Mutations in a nanobody designed against the Ig kappa-b4 chain C region

Target, the Ig kappa-b4 chain C region: DPVAPTVLIFPPAADQVATGTVTIVCVANKYFPDVTVTWEVDGTTQTTGIENSKTPQNSADCTYNLSSTLTLTSTQYNSHKEYTCKVTQGTTSVVQSFNRGDC

Starting binder, a 120-residue nanobody (VHH): QVQLQESGGGLVQAGGSLRLSCAASGSFRSIFRDGWYRQAPGKQRELVAAINSRGDTTYANSVKGRFTISRDNAANTVYLQMNSLKPEDTAVYYCNVIVYDLRGIGLEYWGQGTQVTVSS

Computed backbone of the complex, before any changes:
Amino acid sequence: DPVAPTVLIFPPAADQVATGTVTIVCVANKYFPDVTVTWEVDGTTQTTGIENSKTPQNSADCTYNLSSTLTLTSTQYNSHKEYTCKVTQGTTSVVQSFNRGDC
Amino acid sequence: QVQLQESGGGLVQAGGSLRLSCAASGSFRSIFRDGWYRQAPGKQRELVAAINSRGDTTYANSVKGRFTISRDNAANTVYLQMNSLKPEDTAVYYCNVIVYDLRGIGLEYWGQGTQVTVSS
């Protein structure tokens, strides 16, 4: 019955960083039961700048999809290295991360 | 799966030193980040130090200059050298790792915790 999410993280576009505001996107797809999304920057949990959007439950398989965005200033973004999206379902956490500047 | 074994905690007088170790074992492709967190009674768990796969380190302001995180890649072991310990460092210290498993999926694991007590 439980379905673990597939988690993807999308670094900000390079031209967005130049504009002064950065949005990082995390997607959790096809999961049941519900999940909690946590953002960490250099290992520190973020409490502001987060917006989540969850789809209605799919009637055929009872699953959800969720997108979560973390919005930062370009100065904040350039001051840190590790960006992590953590999606927790029960006691299991599925994570996606990137280091700023990695190819 | 991955197992974490913490060691090195205990009772120490203020001004003393301890070295915590966390050894990772099990099946995984690579480690993305190792970290040490701590939780004092009645407080939220907080980051103490982290080290990523490139060797970049992060420290909480309260421990900067006193604590050092390091990693032995051959032993899959992360260390926290804690010097100039203060009573306010008293807490349960938890090892935390983010790994990529054999399929490339990112997973987070926590140790069971080791008690550090600093007496005045």
């Amino acid at each position: 019955d439980p379905v673990a999410p597939t988690v993807l993280i999308f670094p900000p576009a390079a031209d967005q960083v130049a504009t002064g505001t950065v949005t990082i996107v995390c997607v959790a797809n096809k999961y049941f039961p519900d999940v909690t999304v946590t953002w960490e920057v250099d290992g520190t949990t973020q409490t502001t700048g987060i917006e989540n959007s969850k789809t209605p439950q799919n009637s055929a398989d009872c699953t959800y999809n969720l997108s979560s965005t973390l919005t930062l200033t370009s100065t904040q973004y350039n001051s840190h290295k590790e960006y992590t999206c953590k999606v927790t379902q029960g006691t299991t956490s599925v994570v996606q991360s990137f280091n700023r500047g990695d190819c | 799966q991955v197992q974490l074994q913490e060691s090195g905690g205990g009772l120490v007088q203020a001004g003393g030193s301890l070295r915590l170790s966390c050894a990772a074992s099990g099946s995984f492709r690579s480690i993305f980040r190792d970290g040490w967190y701590r939780q004092a009674p009645g407080k939220q768990r907080e980051l103490v130090a982290a080290i990523n796969s490139r060797g970049d380190t992060t420290y909480a302001n309260s421990v900067k200059g006193r604590f050092t995180i390091s990693r032995d890649n051959a032993a899959n072991t992360v260390y926290l050298q804690m010097n100039s310990l203060k009573p306010e460092d008293t807490a349960v210290y938890y090892c935390n790792v983010i790994v990529y498993d054999l399929r490339g999926i990112g997973l987070e694991y926590w140790g069971q915790g080791t008690q550090v007590t600093v007496s005045s």

The site spans target strands carrying Glu40, Glu82, Lys86 and Ser93 to Asn99, and loops carrying Gly43, Lys81 and Asp102. The binder starts with CDR1 and CDR2 facing Glu40, Lys81, Glu82 and Asp102, CDR3 running alongside Ser93 to Val95, and its framework against Gly43. Numbering is sequential along each chain and follows no antibody scheme.

All structures and changes in binding are computational predictions, unconfirmed by measurement. Each mutant is compared with the parent sequence, the best design up to that point.

Mutant 1. For G106L, the predicted call is much worse binding. Binder Gly106, in CDR3, makes a backbone-to-backbone hydrogen bond with target Val95, and the leucine mutant has no reliable modelled pose. A side chain here may crowd the target strand or restrict a backbone shape that glycine adopts easily. The parent sequence is kept.

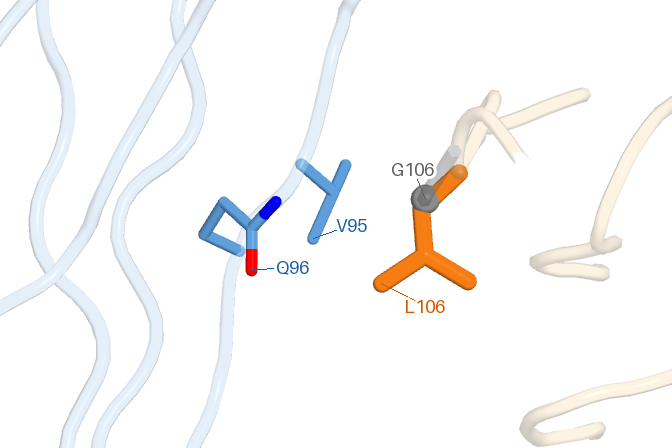
G106L beside target Val95 and Gln96, with the old side chain in gray, the new one in orange and target residues in blue. These views use one predicted model apiece and draw its polar contacts as dashes; only those that persist from model to model count as bonds in the text.

Mutant 2. Applied to the parent sequence, F32H with Y100F is predicted to disfavor binding. Binder Phe32, in CDR1, rests against target Glu82, Ser97 and Asn99, while Tyr100, in CDR3, only grazes Ser97. Histidine brings a smaller, more polar ring, and phenylalanine removes a hydroxyl. The mutant cannot be placed with confidence, and the two effects cannot be separated. Neither mutation is retained.

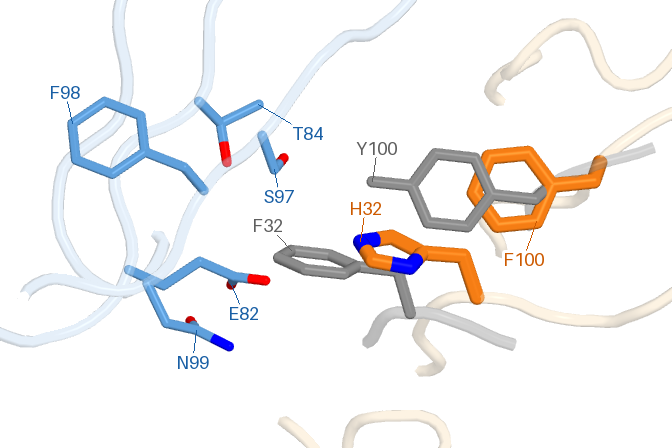
F32H and Y100F with target Glu82, Ser97, Asn99 and their neighbors.

Mutant 3. The binder is changed by F32Y and R54K, and the computed result is impaired binding. Tyr32 still lies against target Ser97 but loses the contacts that phenylalanine makes with Glu82 and Asn99. In CDR2, Lys54 preserves the arginine's salt bridge to target Asp102, while binder Asp56 stops packing against target Lys81. The reduced packing may account for the loss, although either mutation could be responsible. The parent sequence stands.

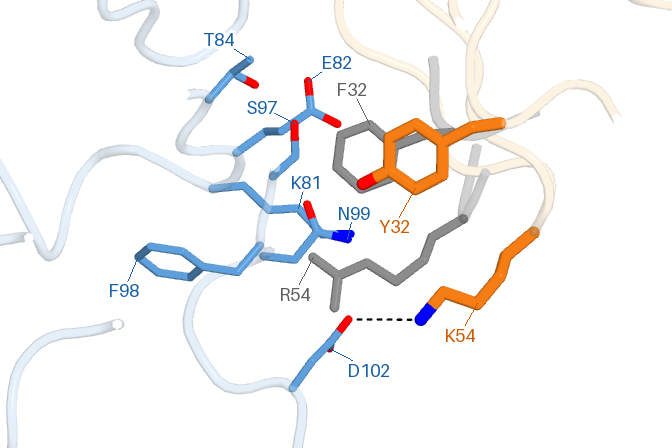
F32Y and R54K with target Lys81, Glu82, Ser97, Asn99 and Asp102.

Mutant 4. Against the parent sequence, F32Y alone is expected to lose on binding. It adds only a hydroxyl to the ring lying on target Glu82, Ser97 and Asn99, yet the binder's placement becomes uncertain. The hydroxyl may be hard to accommodate as the ring sits in this parent sequence. The mutation could therefore explain the loss in mutant 3 without R54K, and it is discarded.

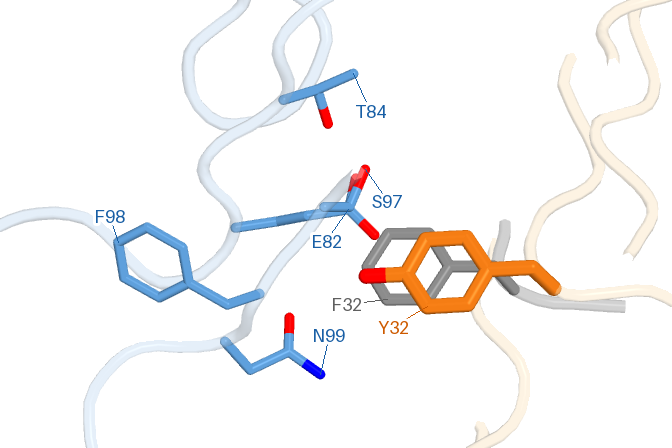
F32Y with target Glu82, Thr84, Ser97, Phe98 and Asn99.

Mutant 5. For the binder in complex with the target, F32L with R33K is predicted to reduce affinity sharply. In the parent sequence, binder Arg33 forms salt bridges with target Glu40 and Glu82, and both it and Phe32 lie against Glu82. Lysine keeps the charge but lacks the broad guanidinium group suited to spanning two carboxylates, and leucine removes the neighboring ring. No dependable pose emerges, and the loss cannot be assigned to either mutation. Both are dropped.

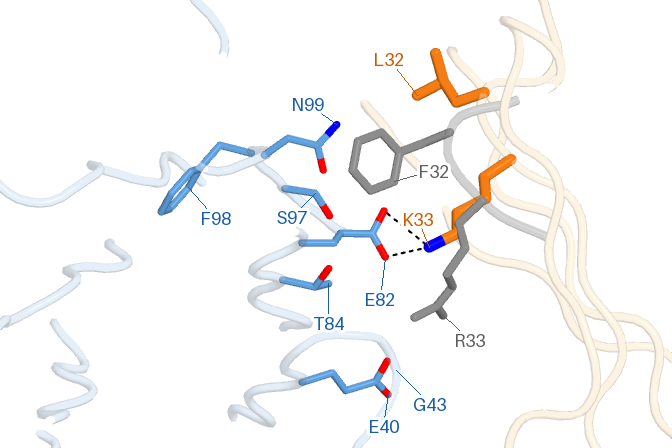
R33K and F32L with target Glu40, Glu82, Ser97 and Asn99.

Mutant 6. For E108Q, the computed call is much worse binding. Binder Glu108, in CDR3, packs against target Lys86 and forms a salt bridge with it, while its backbone hydrogen bonds to that of Ser93. It also sits near the like charge of target Glu40. Glutamine is similar in size but neutral, and it leaves the complex without a well-defined pose. The attraction to Lys86 apparently outweighs any repulsion from Glu40, and Glu108 stays.

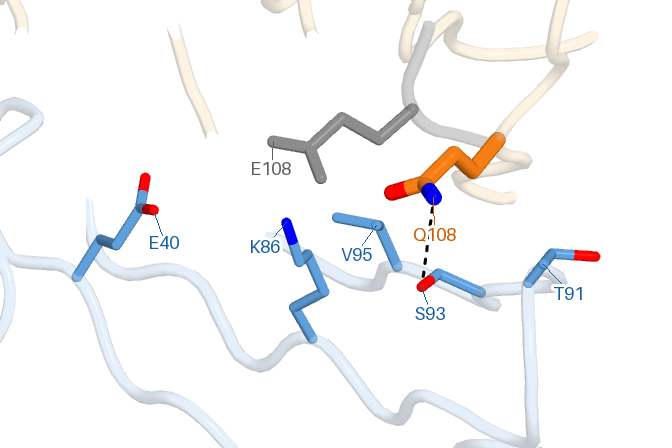
E108Q with target Glu40, Lys86, Ser93 and Val95.

Mutant 7. Applied to the parent sequence, D56E with G106V strongly disfavors predicted binding. Binder Asp56, in CDR2, lies against target Lys81 in a salt bridge, and glutamate extends that acid by one carbon. Valine puts a branched side chain where Gly106 pairs with target Val95. The model finds no convincing pose. Mutant 1 suggests that losing the glycine could be enough, so the effect of D56E remains unknown. The pair is set aside.

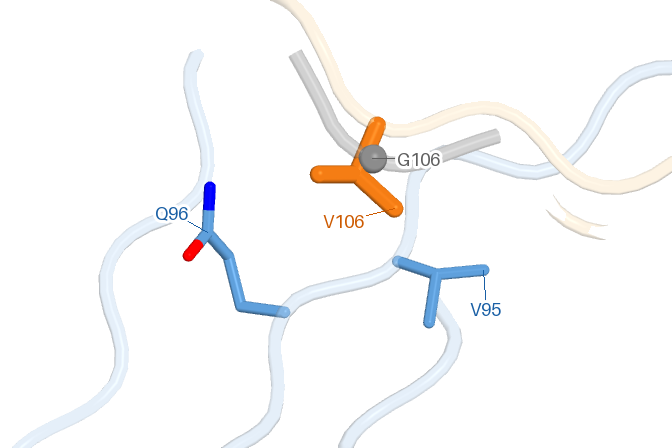
G106V beside target Val95 and Gln96.

Mutant 8. The binder is changed by D56K, and a large impairment of binding is predicted. The mutation puts a positive charge where binder Asp56 pairs with target Lys81, and the pose is no longer reliable. Exchanging a salt bridge for repulsion between two lysines is the likely cause. Asp56 is kept.

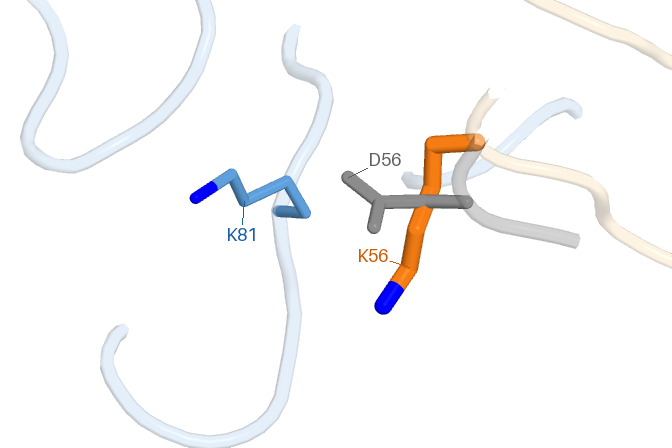
D56K beside target Lys81.

Mutant 9. Against the parent sequence, F32Y with S53F is expected to lose on binding. Binder Ser53, in CDR2, has no consistent contact with the target, whereas Phe32 lies on Glu82, Ser97 and Asn99. The mutant's placement is uncertain, as with F32Y alone. The added phenylalanine offers no evident rescue, and neither mutation is carried forward.

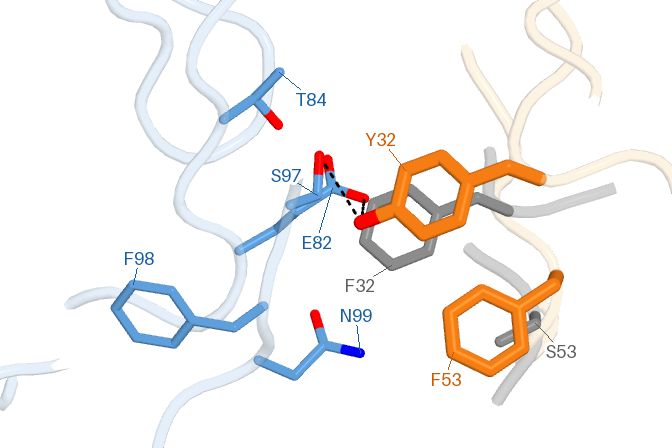
F32Y and S53F with target Glu82, Ser97, Asn99 and their neighbors.

Mutant 10. For the binder in its complex, G106E is modelled as a strongly affinity-reducing change. Glutamate replaces the glycine whose backbone bonds to target Val95, and no trustworthy pose remains. Because an acidic side chain fares as poorly as hydrophobic leucine, the position probably depends on the small size or flexibility of glycine. Gly106 stays.

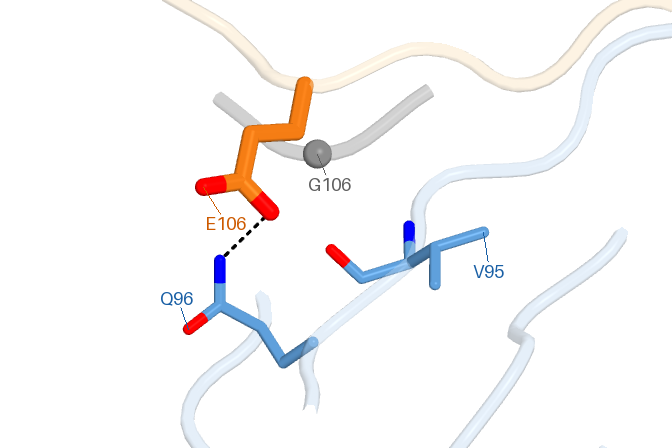
G106E beside target Val95 and Gln96.

Mutant 11. For T58P with I105R, the predicted call is much worse binding. Binder Thr58, in CDR2, only brushes target Asp42, and Ile105, in CDR3, only brushes Val94. Such light contacts do not explain why the pose becomes unreliable. Proline may distort the CDR2 backbone, or arginine may disturb the segment leading into Gly106, but neither is tested alone. The parent sequence is unchanged.

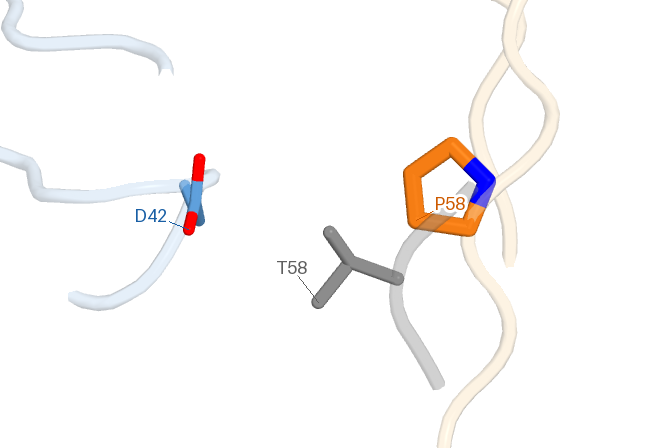
T58P beside target Asp42.

Mutant 12. Applied to the parent sequence, D56K with T58N is predicted to disfavor binding strongly. The binder again reverses the charge facing target Lys81, and it also replaces the threonine at the edge of target Asp42. No secure pose results. D56K alone causes a similarly large loss, so this says little about asparagine at position 58. Both mutations are dropped.

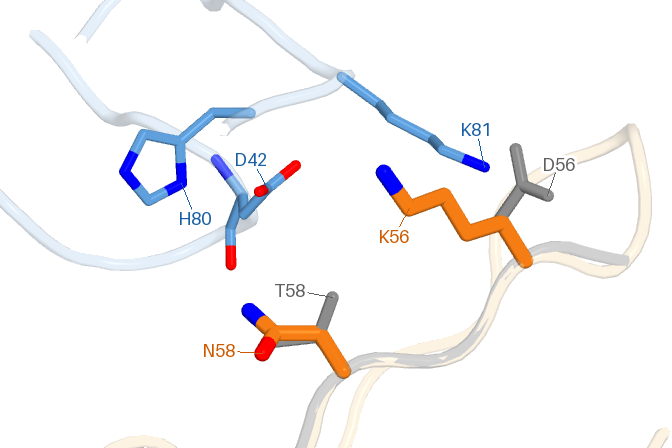
T58N and D56K, laid onto the pose of the parent sequence, with target Asp42, His80 and Lys81.

Mutant 13. The binder is changed by T57I and Y100R, and the computed result is enhanced binding. Position 57, in CDR2, makes no lasting target contact as either threonine or isoleucine. At position 100, the tyrosine's light touch on target Ser97 gives way to an equally light touch of arginine on Val95 and Gln96. Elsewhere, binder Arg54 gains packing against target Asn99 while Phe32 loses it. This suggests a small rearrangement of the interface, but neither mutation can be credited individually. Both enter the parent sequence.

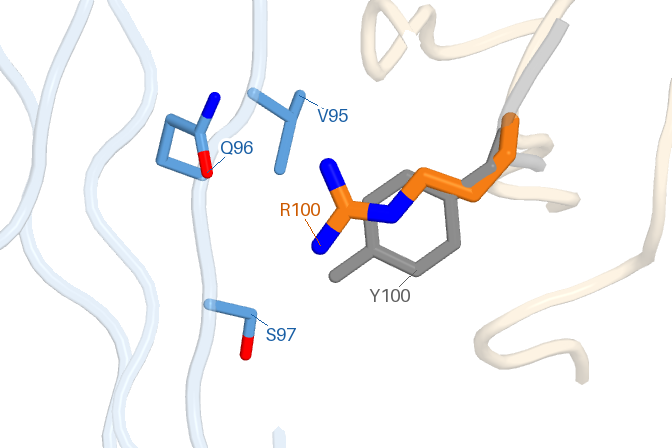
Y100R with target Val95, Gln96 and Ser97.

Mutant 14. Against the new parent sequence, F32Y is expected to roughly tie on binding. Binder Phe32 now rests only on target Ser97. Tyrosine keeps that contact, packs against Glu82 and hydrogen bonds to it, while binder Thr58 loses packing against target Asp42. These changes may offset each other. The contrast with mutant 4 indicates that the effect at position 32 depends on the surrounding sequence. With no clear gain, Phe32 stays.

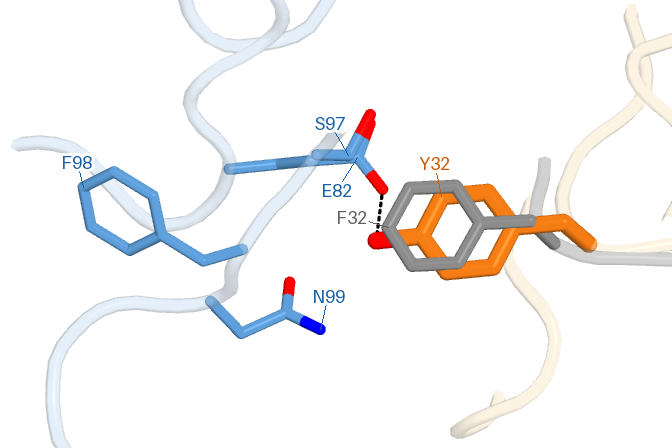
F32Y with target Glu82, Ser97, Phe98 and Asn99.

Mutant 15. For the binder in complex with the target, D34E is predicted to be an affinity-enhancing change. Neither aspartate nor glutamate at this CDR1 position touches the target consistently, so the contacts do not explain the gain. The longer side chain may act indirectly, perhaps on the loop that presents the adjacent Arg33. Glu34 joins the parent sequence.

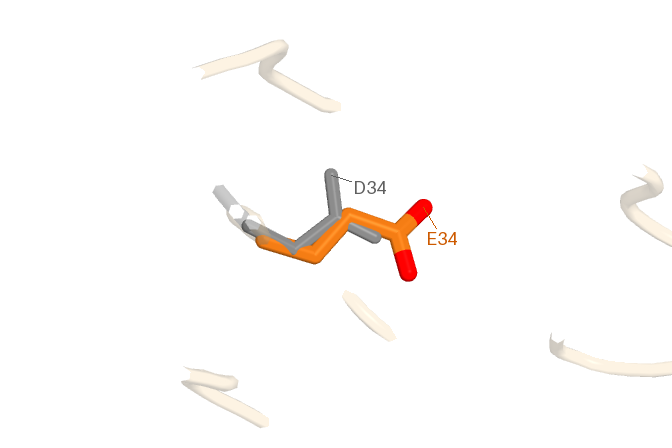
D34E, with no target residue close enough to be drawn.

Mutant 16. For R33Y, the computed call is much worse binding. Binder Arg33 bridges target Glu40 and Glu82, and uncharged tyrosine can form neither salt bridge. The mutant has no credible pose, which suggests that this pairing anchors CDR1 on the acidic patch. Arg33 is kept.

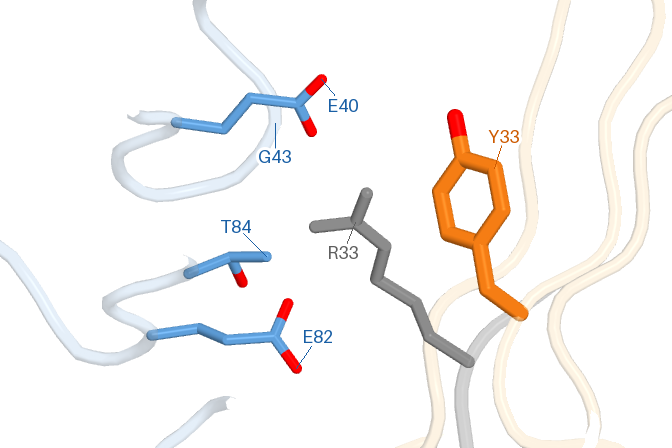
R33Y with target Glu40, Gly43, Glu82 and Thr84.

Mutant 17. Applied to the parent sequence, F32L strongly favors predicted binding. In this background binder Phe32 lies against target Val95 and Ser97, whereas Leu32 has no persistent target contact. The gain therefore has no direct explanation in the leucine's contacts, although removing the ring may let nearby residues settle closer to the target. The result casts suspicion on R33K in mutant 5, but the backgrounds also differ. Leu32 is retained.

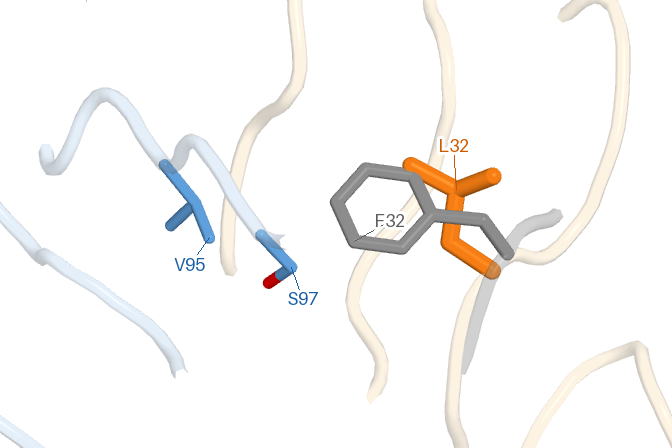
F32L with target Val95 and Ser97.

Mutant 17 is the best design overall. It carries F32L, D34E, T57I and Y100R, has a confidently modelled interface, and is predicted to bind far better than the starting design.

Final binder: QVQLQESGGGLVQAGGSLRLSCAASGSFRSILREGWYRQAPGKQRELVAAINSRGDITYANSVKGRFTISRDNAANTVYLQMNSLKPEDTAVYYCNVIVRDLRGIGLEYWGQGTQVTVSS

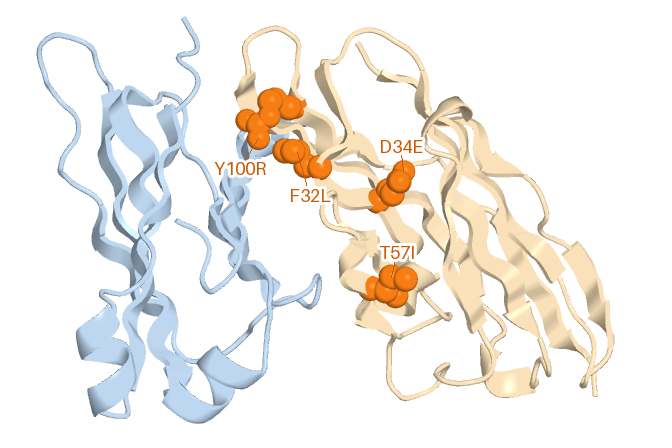
The whole final complex, with the target in pale blue, the binder in pale orange and the side chains that differ from the start as orange spheres.

The predictions favor a binder that matches the charges on this target: arginine at position 33 for target Glu40 and Glu82, aspartate at 56 for Lys81, and glutamate at 108 for Lys86. Arg54 pairs with target Asp102 and packs against Asn99. Lysine there also forms the salt bridge, but is tested only within a mutant predicted to bind worse. Along the target strand, the predictions favor glycine at 106, with backbone bonds from binder residues 106 and 108 to Val95 and Ser93.

Other contacts support the final model, though their individual value is untested. Hydrophobic binder residues Ile98 and Leu107 cover target Val95 and Val94, and polar Asn52 hydrogen bonds to Glu82 and Asn99. Binder Thr58 rests on target Asp42, while framework Tyr37 bonds to the backbone of Gly43 and Leu47 packs against it.

The predictions argue against adding a side chain at 106, removing the charge at 33 or 108, and reversing it at 56. They favor leucine over phenylalanine at 32 once Glu34, Ile57 and Arg100 are present. None of these retained residues makes a substantial target contact, so the modelled gains appear to come from adjusting the surroundings while leaving the salt bridges and backbone pairing intact.